# Nanobody swaps against a Bacteroidota glycolipid-binding protein

The nanobody covers a surface of strands and loops on its target, a glycolipid-binding protein from Bacteroidota. This patch mixes aromatic and aliphatic side chains with polar and charged ones.

Target sequence: MDPIIWKGILYHSLEYFNLIENRENYVVISKIIGSFENTAYFVSYQITIDKNWLVQNFTVEYEVNGKKSNLKGLKNGNSWNINDTDRPEFSDFKYIDISLTPFTNTLPINNLNLPEGQSSEINVIYINILEDKIIPVKQQYTKIGKSGYIYENIPKNFKAQISVDDSGLVENYPGLFEKVYYK

Starting nanobody: QVQLQESGGGLVQPGGSLRLSCAASGFRFELAIMSWVRQAPGEGREWVSGINNDGDVTDYADSVKGRFTIARDNVKNTLYLLMDSLKSDDTAVYYCAKKSGFYIPLKSLEHYSWGQGTQVTVSS

In silico complex, binder last:
């Protein structure tokens, strides 16, 4: 698969993204450089995803104004281990959401496979890179056409309409991200 | 740099109406969660109303519910507060506020940036 480049509009960033399809899984490898409100950052992530678009493991390495951090997440049955620590508050969570990239929106879009007009509320492991925090959050996705979704956080104080390609990868996330490389 | 400029305050009789405006610049207004907060003389700040980035989810303090309407124009980058049936207890400085973060409830006093405020005086 050819690489994708996303431009971050709010975040003034570029992301170089690769998706590798293997017999048993997908592996995504991506690098982001950008800035937001006097903060410069670099993010390198790798996620292993099963054929149902459920995360098996992830590694996120990031640097925010020179401060380096590293996350390694492993799903073990219905539980999660992050940096060698069991995290029971994430029990039964199926999705992660890495800030500063639109890629992780693809995970519920492809896994839920919603019929048009239908909504689903999900729990995600939210990885806030700029604040260096990992917390449980709730989100809602609604399918509004062949390639359109309404994303809402909960308690529904932020709403956006996302468009995706045939693979569920984000083409436009108004005001936040847009795909700028196409072959 | 976030800039918020309120206008539309003034002196009004009980039962009257006012429309407050807040001109916003220096940030992506259409992505921001916005609120109105007021402060009466000698009192703490009181959250009045909040609105999500898209404008379709709103909430109000019980003291103003049914009388006040919050709205936004994401083309003009302007936040509004329509105040009807004004009472003497509504006398305060009214502030436009931009919230920090996306997972903060609309009814919250945790705001990242504030305007300078506009005075509303309800007096017979």
């Amino acid at each position: 698969m050819d690489p994708i480049i996303w431009k971050g509009i709010l975040y003034h960033s570029l992301e170089y993204f690769n998706l590798i399809e293997n017999r048993e899984n997908y592996v995504v490898i991506s690098k982001i450089i950008g800035s937001f409100e006097n903060t410069a950052y670099f993010v390198s992530y790798q996620i292993t995803i099963d054929k149902n678009w459920l995360v098996q493991n992830f590694t996120v390495e990031y640097e925010v104004n020179g401060k380096k951090s590293n996350l390694k997440g492993l799903k073990n049955g219905n539980s999660w281990n992050i940096n060698d620590t069991d995290r029971p508050e994430f029990s039964d969570f199926k999705y992660i959401d890495i800030s500063l990239t639109p890629f992780t929106n693809t995970l519920p879009i492809n896994n839920l496979n919603l019929p048009e007009g239908q909504s689903s509320e999900i729990n995600v492991i939210y990885i806030n890179i700029l604040e260096d925090k990992i917390i449980p959050v709730k989100q809602q996705y609604t399918k509004i056409g062949k390639s359109g979704y309404i994303y809402e956080n909960i308690p529904k104080n932020f709403k956006a309409q996302i468009s995706v390609d045939d693979s569920g990868l984000v083409e436009n996330y108004p005001g936040l991200f847009e795909k700028v490389y196409y072959k | 740099q976030v800039q918020l400029q309120e206008s539309g305050g003034g002196l009004v009789q009980p039962g009257g109406s006012l429309r407050l405006s807040c001109a916003a610049s220096g940030f992506r207004f259409e992505l921001a969660i916005m609120s109105w907060v007021r402060q009466a003389p000698g009192e703490g700040r009181e959250w009045v109303s909040g609105i999500n980035n898209d404008g379709d989810v709103t909430d109000y303090a019980d003291s103003v519910k049914g009388r006040f309407t919050i709205a936004r124009d994401n083309v003009k980058n302007t936040l509004y507060l329509l105040m009807d049936s004004l009472k003497s207890d509504d006398t305060a400085v009214y502030y436009c506020a931009k919230k920090s973060g996306f997972y903060i409830p609309l009814k919250s006093l945790e705001h990242y940036s504030w305007g300078q405020g506009t005075q509303v005086t309800v007096s017979s």

All structures and effects on binding here are computed, not measured. Each trial is compared with the baseline, the best design so far. Swaps are always in the binder, and numbering runs sequentially along each chain, not by an antibody scheme.

## Trial 1

Q: What do L31I in CDR1 and N53I in CDR2 do together?

A: Computed binding goes down, and the start remains the baseline. Binder L31 rests against target L10, F158, G175 and L176, while binder N53 touches target F158 and hydrogen-bonds to the K159 backbone. Isoleucine cannot make that side-chain bond, but the variant has no reliable placement, and either swap could be responsible.

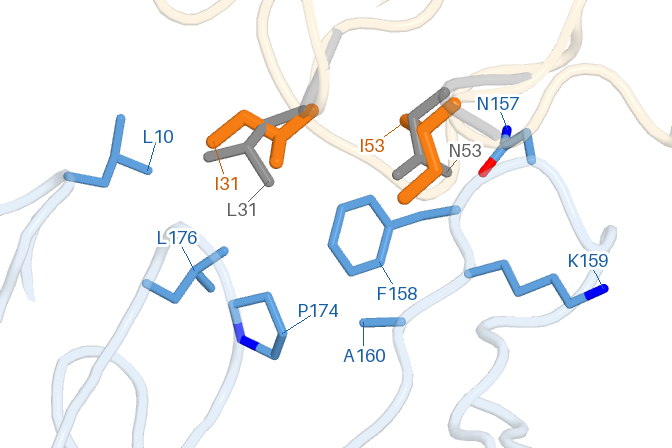
L31I and N53I laid onto the earlier pose near target L10, F158, K159 and L176, with old side chains gray, new ones orange and target residues blue. In every panel, a dashed line is a polar contact in that particular model; the text counts only contacts that most of the models share.

## Trial 2

Q: How does the CDR3 pair L106F and H111K fare?

A: It is predicted to boost binding, and both swaps enter the baseline. Position 106 lies against target N157 before and after. Binder H111 has no lasting partner, whereas K111 forms a salt bridge with target E131. That charge pair is a plausible cause, though the swaps are not separated.

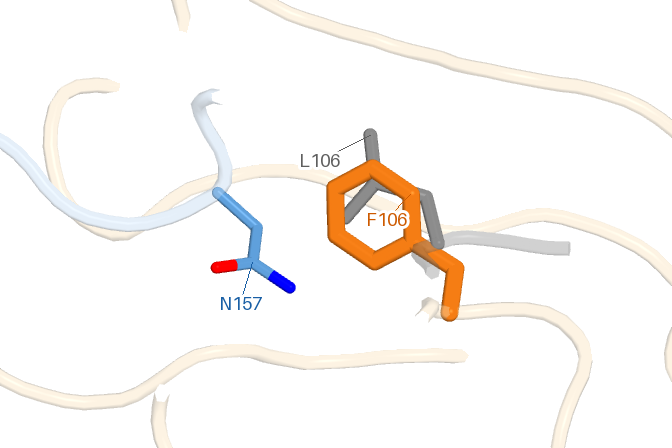
L106F beside target N157.

## Trial 3

Q: What if L31I comes with Y103N in CDR3?

A: Computed binding drops sharply, so neither is kept. Binder Y103 contacts target Y126, V137, Q139 and N153 and hydrogen-bonds to Q139 and Y151; the smaller asparagine retains only Y126. Binder I31 keeps target G175 but loses F158 and L176. A new contact between binder F102 and target L10 apparently cannot compensate.

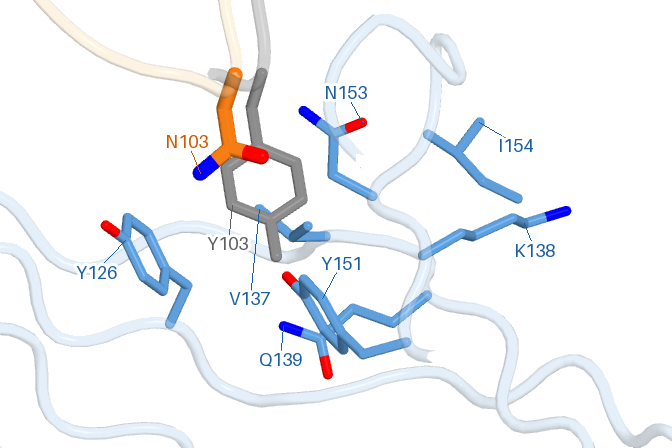
Y103N among target Y126, V137, Q139, Y151 and N153.

## Trial 4

Q: What does N53H do alone?

A: The calculation strongly disfavors it, and N53 stays. No dependable pose emerges. Histidine can form hydrogen bonds, but its ring may not fit where asparagine meets target F158 and the K159 backbone.

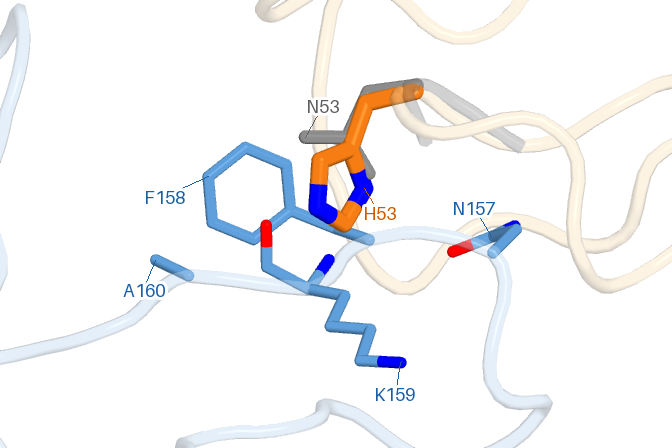
N53H laid onto the earlier pose near target N157, F158 and K159.

## Trial 5

Q: What follows from R28E in CDR1 with Y103G?

A: Computed binding falls steeply, and both are dropped. Binder R28 only grazes target I9 and G175, whereas Y103 has a broad footprint on the target's strands. Losing that ring seems the likelier cause, although the variant's placement is uncertain.

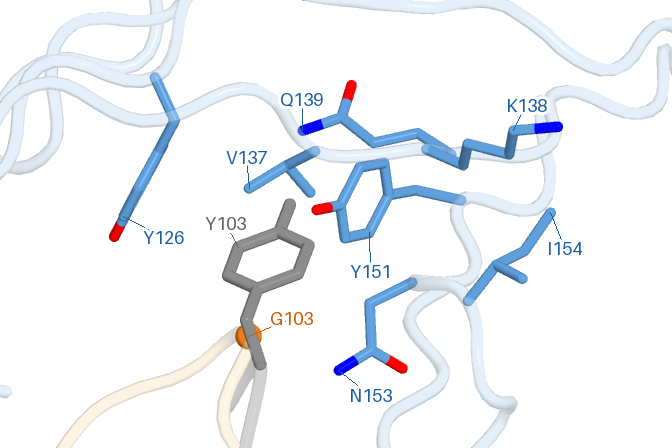
Y103G near target Y126, V137, Q139 and Y151.

## Trial 6

Q: How do F106L and K111Y compare with the baseline?

A: They are predicted to diminish binding greatly and are not kept. Leucine still touches target N157, but tyrosine loses the salt bridge to target E131 and finds no stable replacement. This suggests that the positive charge matters, without excluding a role for position 106.

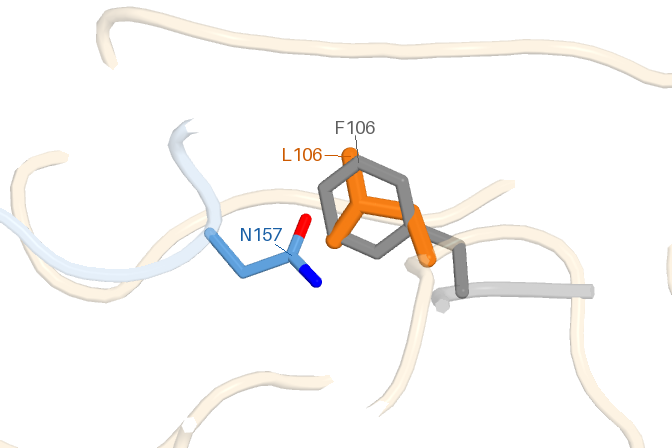
F106L beside target N157.

## Trial 7

Q: What happens when N53Y accompanies F106L?

A: Computed binding goes far down, so the baseline holds. The complex cannot be modelled with confidence. Tyrosine may be too bulky for the site beside target F158 and K159, while the smaller residue at 106 could alter packing on target N157.

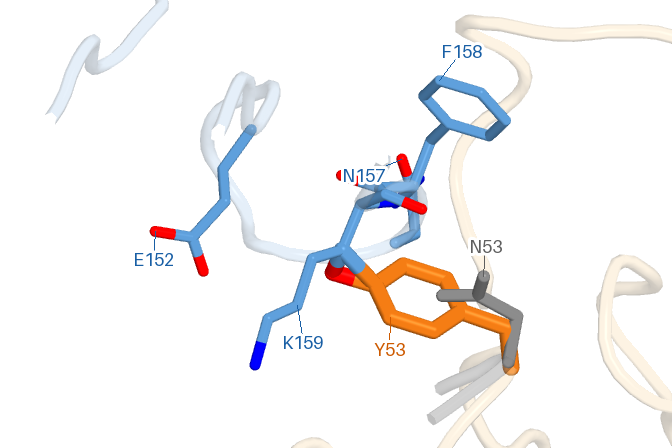
N53Y near target N157, F158 and K159.

## Trial 8

Q: What about the CDR2 neighbors N52Q and N53F?

A: The pair is heavily disfavored by the calculation and is discarded. In the baseline, N52 sits against target N157 and N53 against target F158. Both replacements are larger, and phenylalanine's side chain cannot hydrogen-bond to the target backbone. Crowding is plausible, but there is no trustworthy pose to confirm it.

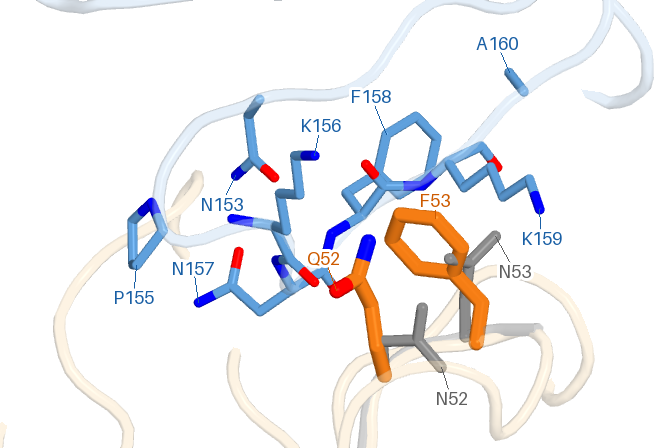
N52Q and N53F laid onto the earlier pose near target K156, N157, F158 and K159.

## Trial 9

Q: What is the effect of N52V by itself?

A: It is predicted to diminish binding severely, so N52 stays. Valine puts a branched, nonpolar group in place of the amide beside target N157. The new contacts are unresolved, but valine is hardly bulky, so shape or polarity probably matters here.

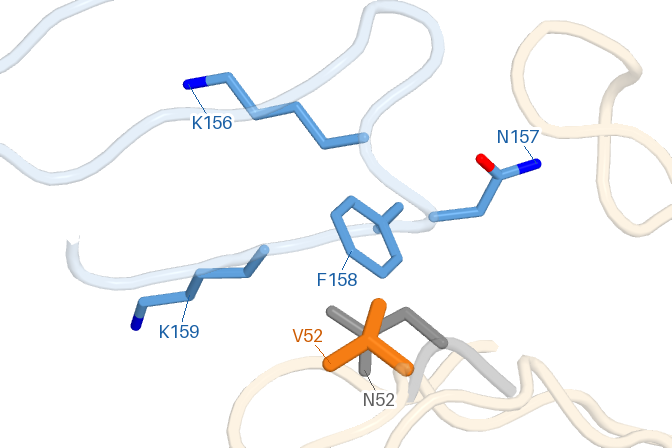
N52V near target K156, N157 and F158.

## Trial 10

Q: How does N53L fare?

A: Computed binding plunges, and the swap is dropped. Leucine roughly matches asparagine's shape but lacks its polar groups. Although no firm pose results, this points to the hydrogen bond with the target K159 backbone as important.

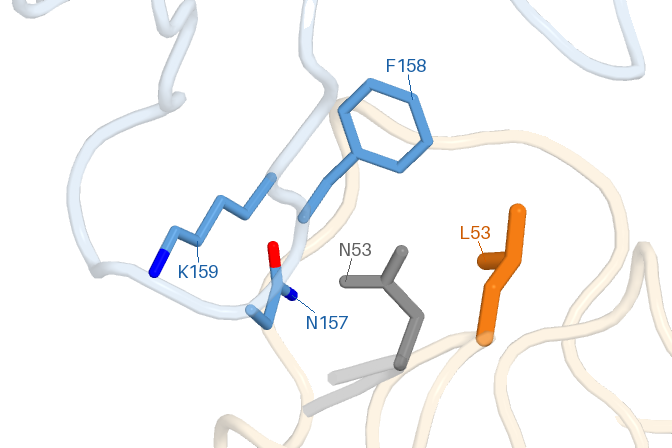
N53L near target N157, F158 and K159.

## Trial 11

Q: What does I33A in CDR1 do?

A: Computed binding goes up substantially, and A33 joins the baseline. Alanine still touches target N157. Binder N53 gains a backbone-to-backbone hydrogen bond with that same residue, and binder P105 now meets target P155. The smaller side chain probably lets this target loop settle closer.

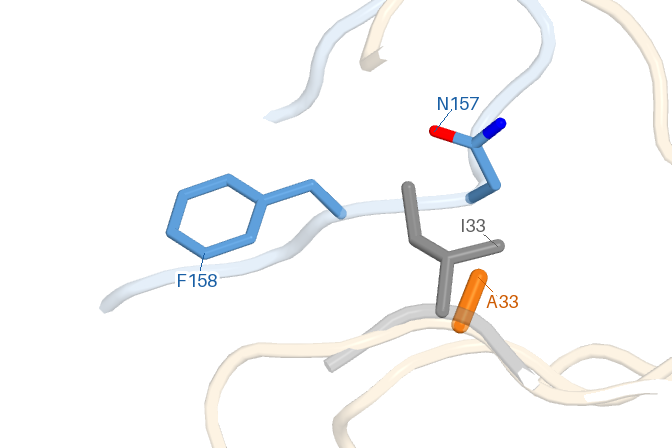
I33A beside target N157 and F158.

## Trial 12

Q: What comes of N53D with G101Y in CDR3?

A: The calculation strongly disfavors them, and neither is retained. Aspartate lacks the hydrogen-bond donor that N53 can offer the target K159 backbone. Tyrosine adds bulk where G101 just brushes target N157. Either could hurt, and the pose is too uncertain to tell.

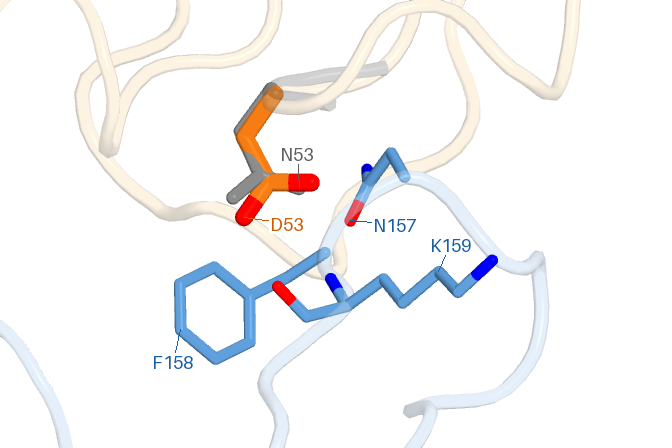
N53D laid onto the earlier pose near target N157, F158 and K159.

## Trial 13

Q: How does the design respond to R28L and N52Y?

A: A large fall in computed binding leaves the baseline in place. Before the swaps, R28 contacts target L10 and N52 contacts target N157; afterward, no reliable arrangement is found. A poor fit at 52 would agree with N52V, though R28L may contribute.

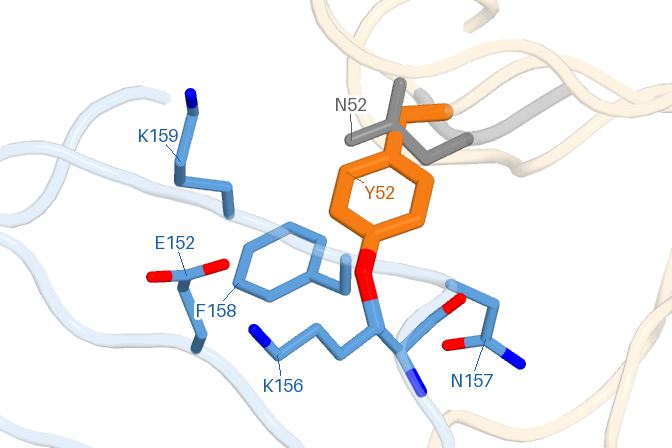
N52Y near target K156, N157, F158 and K159.

## Trial 14

Q: What does R28H do alone?

A: Computed binding is essentially unchanged, and R28 is retained. Histidine lies against target L10 as arginine does, suggesting that this contact does not specifically need arginine.

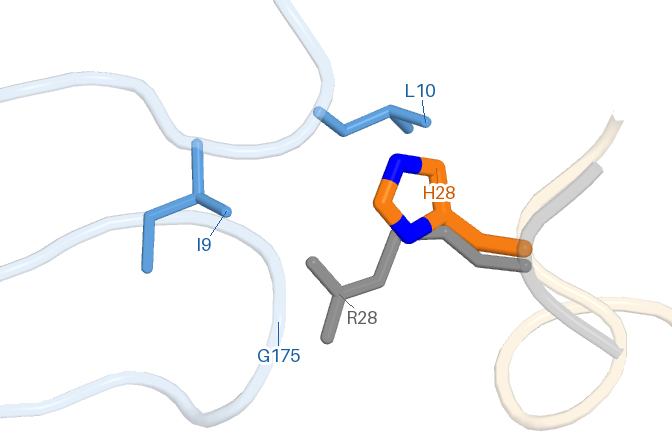
R28H near target I9, L10 and G175.

## Trial 15

Q: What happens with D56E in CDR2 and F106N?

A: They are predicted to diminish binding markedly and are set aside. Binder E56 preserves the salt bridge to target K159, but N106 loses hold of target N157. The pose shifts: binder V57 meets target K156, while binder Y103 loses target V137 and its hydrogen bonds to Q139 and Y151. A hydrophobic residue at 106 may help position CDR3, though the longer acid could also drive the shift.

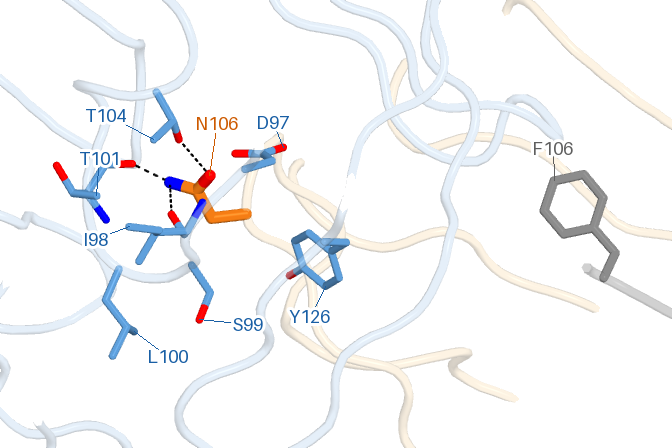
F106N, with the old binder laid onto the new pose, near target D97, S99, L100 and Y126.

## Trial 16

Q: What do D54I and V57N do in CDR2?

A: Computed binding goes up, and both are carried forward. Binder I54 keeps aspartate's packing against target K159 but gives up its salt bridge. Where V57 only skims target K156, binder N57 hydrogen-bonds to its backbone. Binder D56 still pairs with K159, which may make the second acid dispensable. Neither swap can be credited alone.

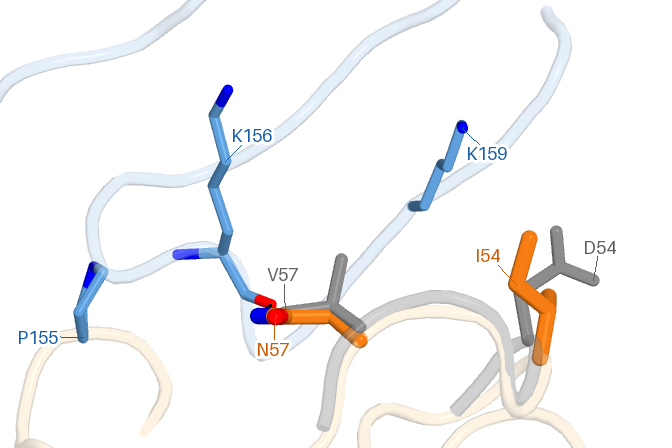
D54I and V57N near target P155, K156 and K159.

## Trial 17

Q: How does K107P in CDR3 fare?

A: Predicted binding stays about level, and the baseline keeps K107. Neither residue makes a persistent target contact, and the loop apparently tolerates proline's restricted backbone.

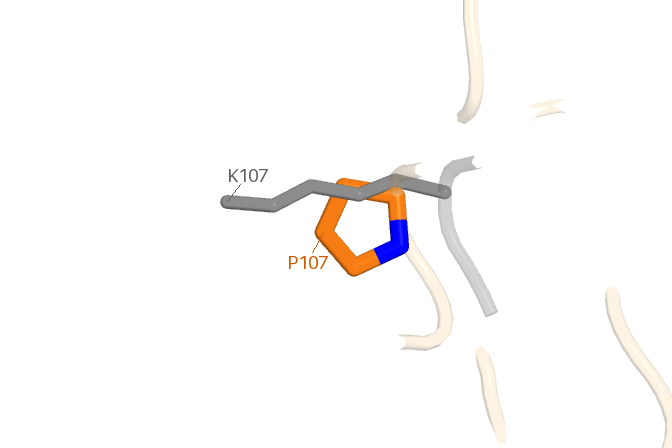
K107P, with no target residue close enough to draw.

## Trial 18

Q: What results from Y103F with F106L?

A: The calculation shows no clear preference, so the baseline stands. Binder F103 loses the hydrogen bonds to target Q139 and Y151 but still contacts Y126, V137 and N153. Binder L106 still meets target N157. Unless the swaps offset each other, the ring at 103 seems to matter more than its hydroxyl.

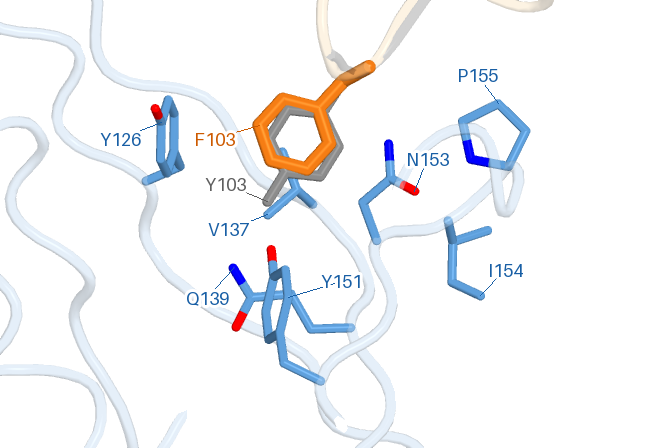
Y103F among target Y126, V137, Q139, Y151 and N153.

## The best design and what the target wants

The best design carries I33A, D54I, V57N, L106F and H111K. Its computed binding is far better than the start's, and its interface is confidently modelled.

Final nanobody: QVQLQESGGGLVQPGGSLRLSCAASGFRFELAAMSWVRQAPGEGREWVSGINNIGDNTDYADSVKGRFTIARDNVKNTLYLLMDSLKSDDTAVYYCAKKSGFYIPFKSLEKYSWGQGTQVTVSS

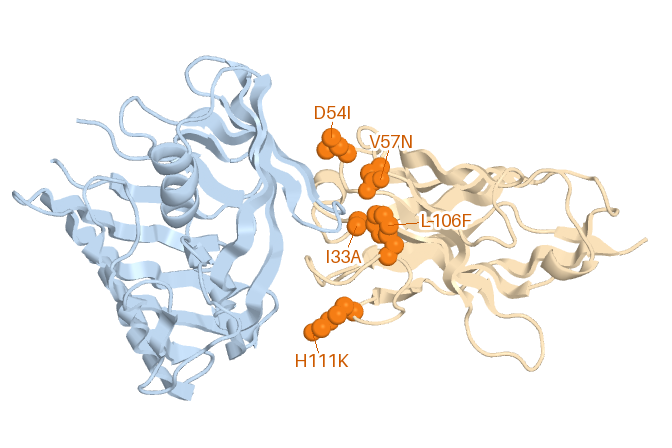
The final complex, with the target pale blue, the binder pale orange and side chains that differ from the start as orange spheres.

The predictions favor a close fit around the target stretch from P155 to K159. On the binder, that means a small residue at 33, asparagines at 52 and 53, and a hydrophobic residue such as phenylalanine or leucine at 106. Binder I54 and N57 are favored as a pair, with D56 supplying the charge partner for target K159.

Around this core, the calculation prefers an aromatic ring at binder 103 against target Y126, V137 and N153, and lysine at 111 opposite target E131. Binder L31 covers the hydrophobic patch around target F158 and L176. Preferences at 31, 103, 106 and 111 rest on paired swaps and are less certain. Positions 28 and 107 each tolerate the single swap tried.

The predictions argue against replacing binder N52 or N53, restoring isoleucine at 33, removing the ring at 103, making 106 polar or giving up the positive charge at 111.